# Reading a Binder's Interface on Butyrate Kinase, One Substitution at a Time

The surface to be covered has two parts: a strand near the start of the target chain and a helix near its end. The strand offers greasy side chains and a backbone able to hydrogen-bond. The helix adds a mix of greasy, polar and aromatic side chains, with a lysine just before it.

The target is butyrate kinase from Clostridia, possibly one domain of it: MKILVMNCGSSSLKYQLLDMENNKVLAKGLAERIGISDSLLTHQAEGKEKVKIQRDMKITEAIQLVWKFSG

The binder is a minibinder of 80 residues, and its starting sequence is: MSLRERVRRASDDLEYLLSQYYKNPSDHRYYRREVRRMIRRFRRLLREARRQGRRQLQLMARSLINAAQAVLREVEEEMQ

The predicted pose of the binder on its target:
Amino acid sequence: MKILVMNCGSSSLKYQLLDMENNKVLAKGLAERIGISDSLLTHQAEGKEKVKIQRDMKITEAIQLVWKFSG
Amino acid sequence: MSLRERVRRASDDLEYLLSQYYKNPSDHRYYRREVRRMIRRFRRLLREARRQGRRQLQLMARSLINAAQAVLREVEEEMQ
Repeated sequence: MKILVMNCGSSSLKYQLLDMENNKVLAKGLAERIGISDSLLTHQAEGKEKVKIQRDMKITEAIQLVWKFSG
Repeated sequence: MSLRERVRRASDDLEYLLSQYYKNPSDHRYYRREVRRMIRRFRRLLREARRQGRRQLQLMARSLINAAQAVLREVEEEMQ
């Protein structure tokens, strides 16, 4: 079973997509300065290039991006 | 429906709610109510997962609660 674990702070969102059957991290990421100018979301899936999205974003937008990358 | 399926559907429902949120920003009171309702639902799922000793489902439910609480905070800030 794959589990998306998110930890939302006041201006940050840290997450991991976990494969609990194999004890592997399939993807992870961090969104910073959420709700402030120049927010940055960095996402890395196992074996893939790091993806960076830099733009002003609110927490709901950051969460939606995380689901898109984890889907 | 199994507890696993109920937790996954809960996650899908929150995702769907967020996808609709930015289409109608004037409906903040509606979204606040719906997010609050989802948090109550997720807390019930967490209690069930704890009762059944289902640690992975507990982790999923806790994550959903944390995300929904962050969404609620944002909605309430936009209403002020």

Structures and outcomes alike come from computational prediction; nothing here has been measured.

The binder's first and third helices make the starting interface. On helix 1, Leu14, Glu15 and Leu18 pack on the target's Trp67. On helix 3, the side chains of Ser63 and Asn66 hydrogen-bond to the backbone of the target strand, while Glu74 and Glu78 reach the target's Lys58. Each candidate below changes the current lead, which is replaced only when a candidate is predicted to do better.

## L18V

Binder Leu18, on helix 1, packs on the target's Thr60, Ile63, Gln64 and Trp67, and its backbone hydrogen-bonds to Gln64. What happens if it becomes the smaller valine?

The candidate scores above the starting design and becomes the current lead. Val18 keeps only Thr60 and Trp67, while the binder's Tyr22 gains contact with Glu61. A smaller side chain may simply fit better here, since the listed contacts of residue 18 shrink rather than grow.

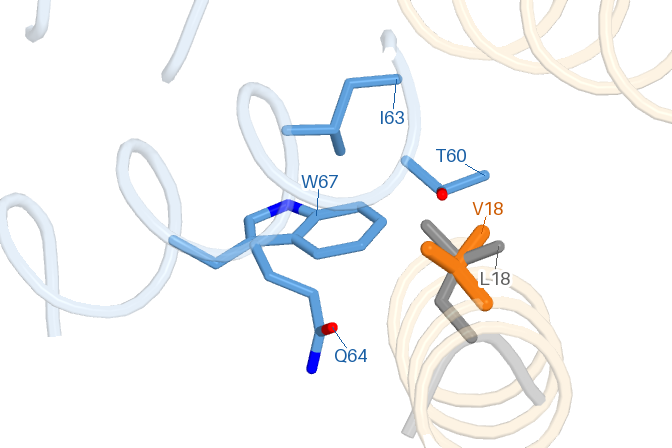
The L18V substitution, with the old side chain in gray, the new one in orange and the target's Thr60, Ile63, Gln64 and Trp67 in blue. Throughout, dashed lines are the polar contacts of just the one model drawn; the text goes by what most predictions agree on, which may be fewer bonds.

## L14W and Y22F

Both sites are on helix 1. Can Leu14 take a large aromatic ring while Tyr22 loses its hydroxyl?

Predicted affinity is about level, so the current lead stays. Trp14 still packs on the target's Trp67, and Phe22 still packs on Glu61 and Gln64. In the lead, Tyr22 makes no listed hydrogen bond, which may be why losing the hydroxyl costs little.

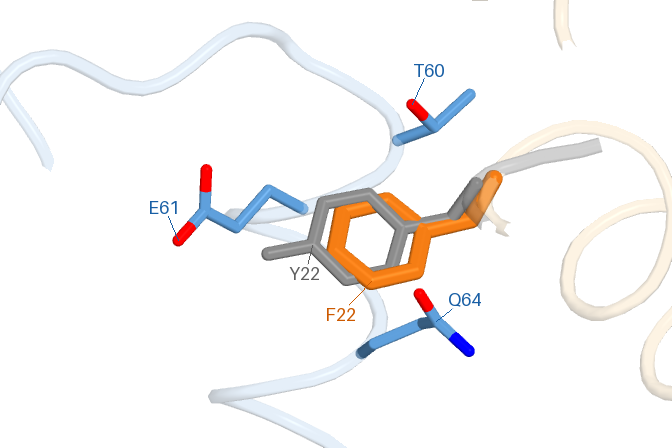
The Y22F substitution beside the target's Thr60, Glu61 and Gln64.

## V18L and V71E

Here Val18 returns to leucine, and Val71, which packs on the target's Thr60 from helix 3, becomes glutamate. Does the interface accept the pair?

It is expected to be a far weaker binder, and the lead is kept. The model no longer settles on a reliable placement, so no new contacts can be read. Leu18 was already present in the starting design, so suspicion falls on V71E: a charged side chain is a poor replacement for a greasy one in a packed spot.

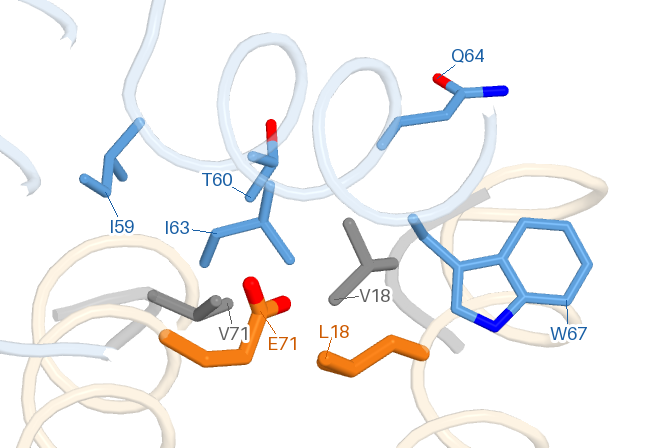
The V18L and V71E substitutions near the target's Ile59, Thr60, Ile63, Gln64 and Trp67.

## Y21I, L59I, S63K and N66F

Tyr21 packs on the target's Thr60, and Leu59 on Val5. The side chains of Ser63 and Asn66 hydrogen-bond to the backbone of Met6 and Cys8. Could isoleucine, isoleucine, lysine and phenylalanine take over?

The predicted loss is large, and the lead does not change. Again the binder has no dependable placement. Phenylalanine cannot make Asn66's side-chain hydrogen bond, which may contribute, but four substitutions arrive together and none can be blamed alone.

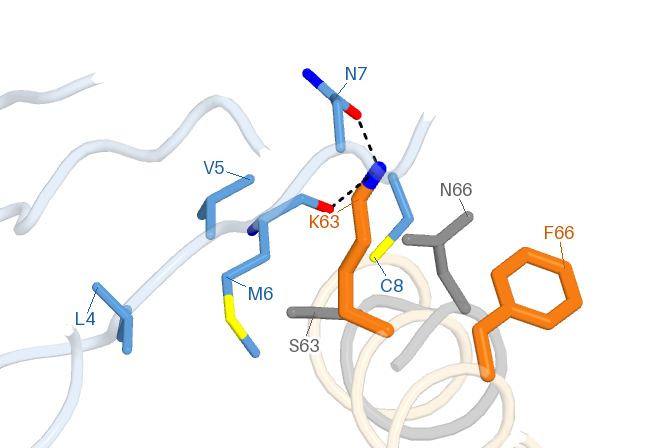
The S63K and N66F substitutions along the target's Leu4, Val5, Met6, Asn7 and Cys8.

## V18Y and A67V

What if Val18 becomes a tyrosine while Ala67, lightly placed against the target's Met6, Cys8 and Ile63 from helix 3, grows into valine?

This candidate scores far below the current lead, which remains. Yet the contacts look richer: Tyr18 keeps Thr60 and Trp67 and adds hydrogen bonds to Thr60, and Val67 packs on Met6 and Ile63. One loss is visible, Tyr21's packing on Thr60. Tyrosine's bulk may crowd this site, though the contacts do not prove it.

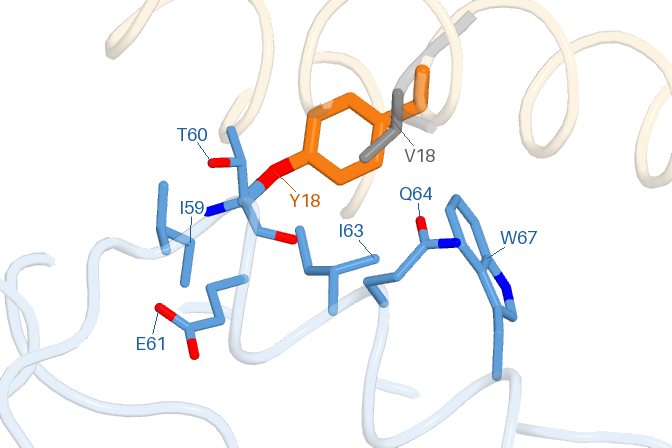
The V18Y substitution near the target's Ile59, Thr60, Glu61, Ile63, Gln64 and Trp67.

## E15K and A67V

Now A67V is paired with a different partner: Glu15, which packs on the target's Trp67 from helix 1, becomes lysine. How does this pair fare?

It is expected to be a stronger binder and becomes the current lead, carrying Lys15 and Val67 forward. Lys15 still packs on Trp67, and Val67 again packs on Met6 and Ile63, while Asn66 loses its packing on Cys8. The larger greasy side chain at 67 may fill space better, but the gain belongs to the pair. It also shows that A67V can sit in a favorable design, which adds to the suspicion about V18Y.

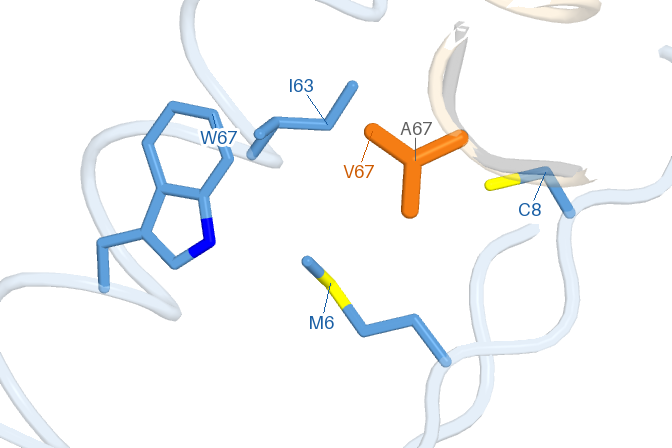
The A67V substitution beside the target's Met6, Cys8, Ile63 and Trp67.

## R4E, Y21L, Y22K and A70P

Three of these sites are on helix 1: Arg4 packs on the target's Met1, Tyr21 on Thr60, and Tyr22 on Glu61 and Gln64. The fourth, Ala70 on helix 3, packs on Cys8. Can all four change at once?

Predicted affinity is lower, and the lead holds. Glu4 and Leu21 nearly lose their contacts. Lys22 hydrogen-bonds to Gln64 but no longer packs on Glu61, and Asn66 trades its hydrogen bond to the backbone of Cys8 for others at Met6 and Asn7. Proline at 70 may also disturb the helix, as it commonly does, but the blame cannot be divided.

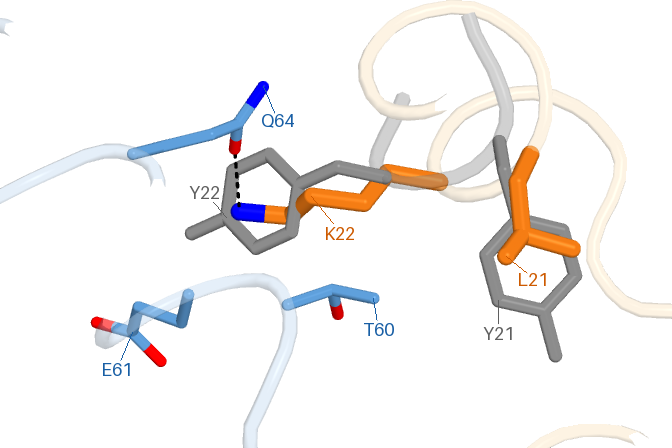
The Y22K and Y21L substitutions facing the target's Thr60, Glu61 and Gln64.

## S11E, Y22I, R37G and M60L

Ser11 and Arg37 have no steady target contact. Tyr22 packs on the target's Glu61 and Gln64, and Met60, on helix 3, packs on Met1 and Ile3. What do glutamate, glycine, isoleucine and leucine bring, at 11, 37, 22 and 60 respectively?

There is a predicted gain, and all four substitutions enter the current lead. Ile22 adds Thr60 to its contacts, and Leu60 keeps Ile3 but gives up Met1. Elsewhere, Arg8 gains a hydrogen bond to the backbone of Lys2, and Val67 reaches Trp67. Compact greasy side chains may suit positions 22 and 60, though the credit is shared.

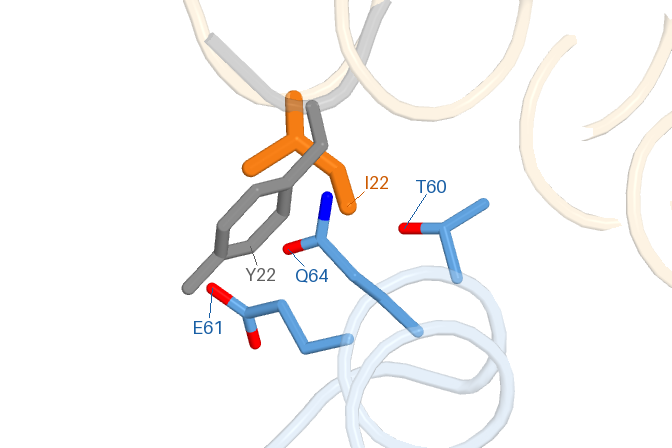
The Y22I substitution beside the target's Thr60, Glu61 and Gln64.

## L14Y, N66V, R73Q and E74N

Glu74, on helix 3, packs on the target's Lys58, Ile59 and Thr60 and hydrogen-bonds to Thr60 and to the backbone of Ile59 and Thr60. Can asparagine replace it, with tyrosine at 14, valine at 66 and glutamine at 73?

This is predicted to be a much weaker binder, so the lead survives. Asn74 keeps only its packing on Ile59. Val66 packs on Asn7 and Cys8 but loses the side-chain hydrogen bond to Cys8's backbone. Tyr14 still packs on Trp67, and Gln73 makes no steady contact. Lost polar contacts at 66 and 74 are a plausible cause, not an isolated one.

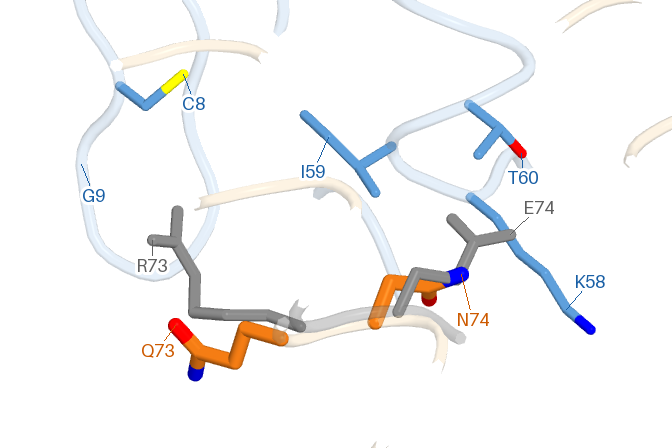
The E74N and R73Q substitutions near the target's Cys8, Gly9, Lys58, Ile59 and Thr60.

## R8F and N66S

Arg8, on helix 1, hydrogen-bonds to the backbone of the target's Lys2, and Asn66 to that of Cys8. Would phenylalanine and serine serve as well?

The candidate scores level with the current lead, which stays. Phe8 swaps the hydrogen bond for packing on Met1 and Ile3, and Ser66 keeps the one to Cys8's backbone. Greasy contact may offset the polar contact lost at 8.

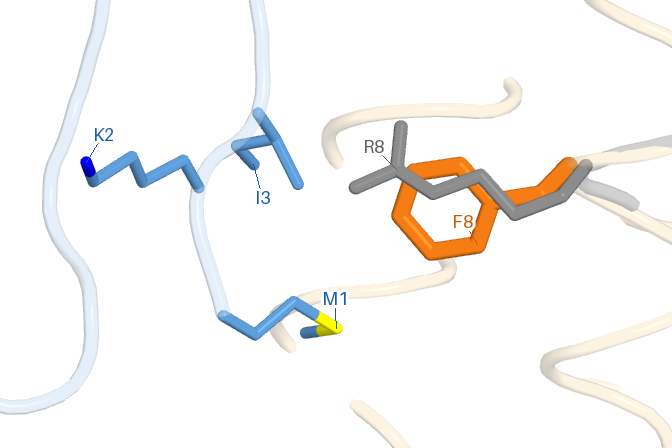
The R8F substitution beside the target's Met1, Lys2 and Ile3.

## A70F and E74Y

Is there room on helix 3 for two large aromatic side chains, at Ala70 and Glu74?

Predicted affinity falls, and the lead is unchanged. Phe70 packs on the target's Cys8, Ile34, Ile59 and Ile63, more than alanine touches. Tyr74 still packs on Lys58, Ile59 and Thr60, but Glu74's hydrogen bonds are gone, as is Asn66's to Cys8. Those polar losses may outweigh the added greasy contact.

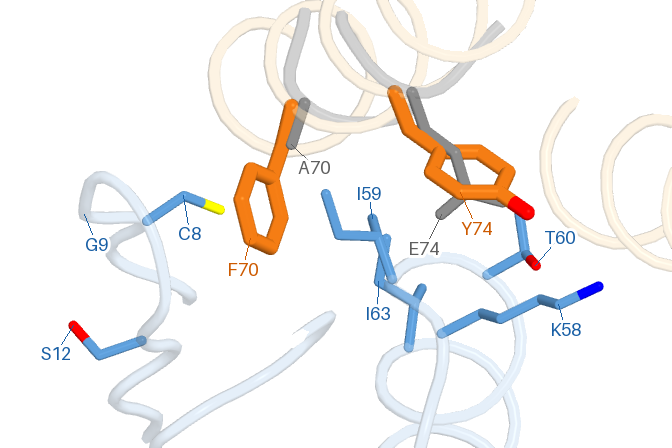
The A70F and E74Y substitutions near the target's Cys8, Gly9, Ser12, Lys58, Ile59, Thr60 and Ile63.

## E11Q, V35A, Q56A and N66S

Gln56, on helix 3, packs on the target's Ile3 and Met20. Glu11 and Val35 have no steady contact. What follows from trimming 56 and 35 to alanine, with glutamine at 11 and serine at 66?

The prediction hardly moves, and the lead remains. Ala56 keeps Met20 but loses Ile3, which Leu59 now contacts. Ser66 again hydrogen-bonds to Cys8's backbone. Neighboring contacts may make up for the shorter side chain at 56.

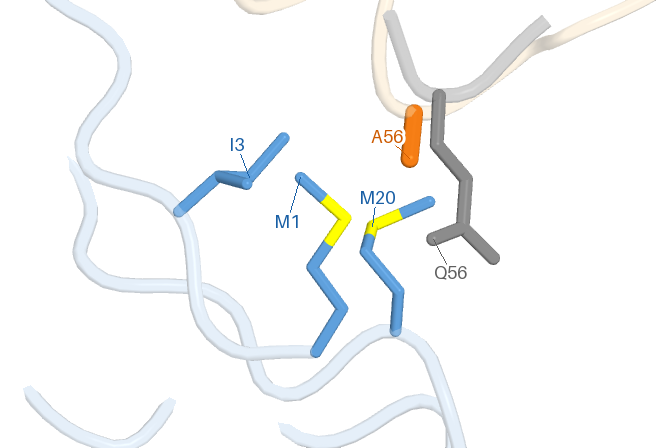
The Q56A substitution beside the target's Met1, Ile3 and Met20.

## R8Y, K15P, Y21E and L60N

Does the interface tolerate tyrosine at 8, proline at 15, glutamate at 21 and asparagine at 60?

A large predicted loss follows, and the lead stands. Tyr8 packs on the target's Met1, Pro15 on Trp67 and Asn60 on Ile3, but Glu21 loses Tyr21's contact with Thr60, and Ile22 no longer packs on Thr60 or Glu61. Proline within helix 1 may be disruptive, yet the four effects cannot be separated.

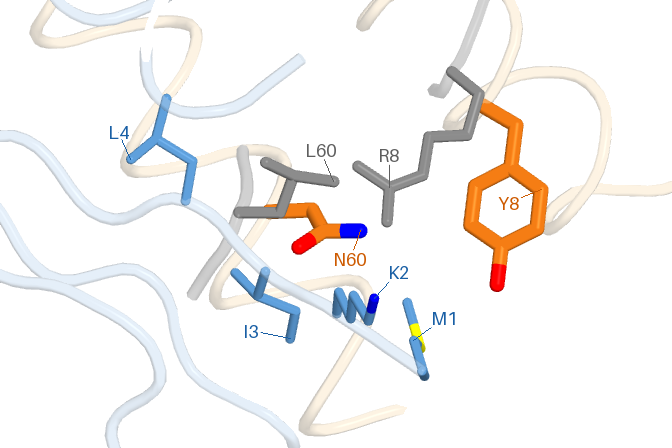
The L60N and R8Y substitutions near the target's Met1, Lys2, Ile3 and Leu4.

## R8F alone

Without a partner, what does phenylalanine do at position 8?

Predicted affinity is about the same, so the current lead is retained. Phe8 packs on the target's Met1 in place of Arg8's hydrogen bond to Lys2's backbone. Polar and greasy contact seem interchangeable here.

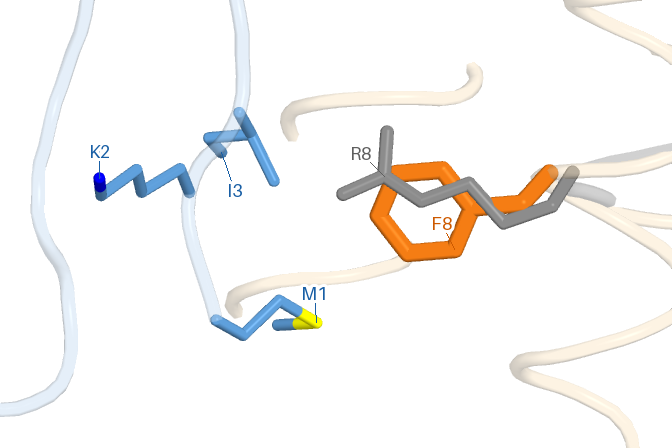
The R8F substitution, shown by itself, with the target's Met1, Lys2 and Ile3.

## R4I and R54E

Arg4 packs on the target's Met1 near the start of helix 1, while Arg54 sits in a loop without steady contact. Do isoleucine and glutamate change the picture?

Barely: the candidate is rated on a par with the lead, which stays. Ile4 makes no steady contact, so Arg4's packing may matter little.

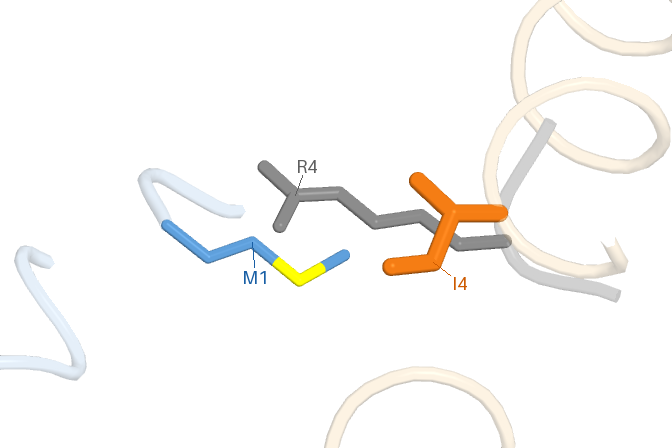
The R4I substitution beside the target's Met1.

## L60R and R73L

Leu60 packs on the target's Ile3, and Arg73 lies lightly near Cys8 and Gly9. What if the greasy and charged residues trade character?

The candidate is expected to be a weaker binder, and the lead is not replaced. Arg60 makes only slight contact with Met1 and Ile3, Leu73 has no steady contact, and Arg8's hydrogen bond to Lys2 disappears. A long charged side chain may suit the greasy spot at 60 poorly, although R73L is not ruled out.

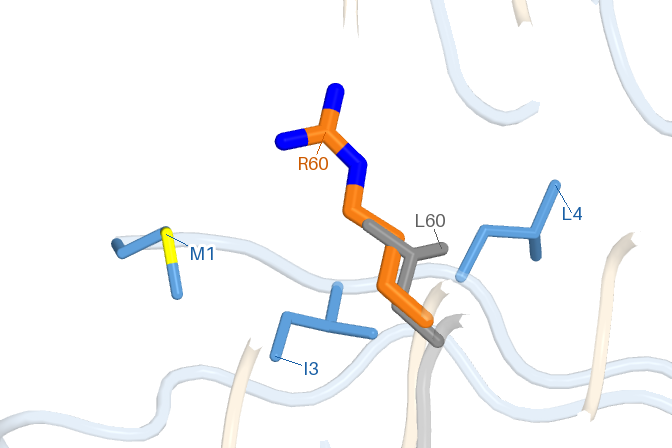
The L60R substitution near the target's Met1, Ile3 and Leu4.

## The overall best

The best design carries S11E, E15K, L18V, Y22I, R37G, M60L and A67V. It scores far above the starting design, and its predicted interface is confident.

Its sequence is: MSLRERVRRAEDDLKYLVSQYIKNPSDHRYYRREVRGMIRRFRRLLREARRQGRRQLQLLARSLINVAQAVLREVEEEMQ

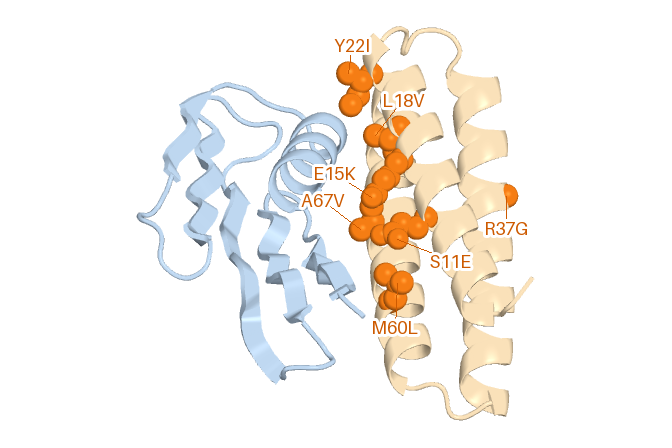
The whole final complex, with the target in pale blue, the binder in pale orange and the side chains that differ from the start as orange spheres.

## What this target wants from a binder

The predictions favor a compact, greasy face against the target's helix. Valine at 18 is the clearest lesson, because L18V was tried alone; tyrosine there is suspect. Isoleucine at 22 and valine at 67 belong to improved designs, but their individual shares are unknown. Leucine or tryptophan at 14 and lysine at 15 can pack on Trp67. Keeping Tyr21 against Thr60 and Val71 greasy looks prudent.

Along the strand, position 60 favors leucine over asparagine or arginine, judging from mixed candidates. Position 66 appears to want a small polar side chain that can reach Cys8's backbone: asparagine and serine both do. Ser63 is worth keeping for a similar role at Met6. At 74, glutamate combines packing with hydrogen bonds that asparagine and tyrosine do not reproduce, while Glu78 forms a salt bridge with Lys58.

Positions 4, 8 and 56 look more forgiving. The predictions advise caution with proline inside the helices, charge in greasy spots, and bulk added at the expense of hydrogen bonds. More contact alone does not guarantee a better predicted binder.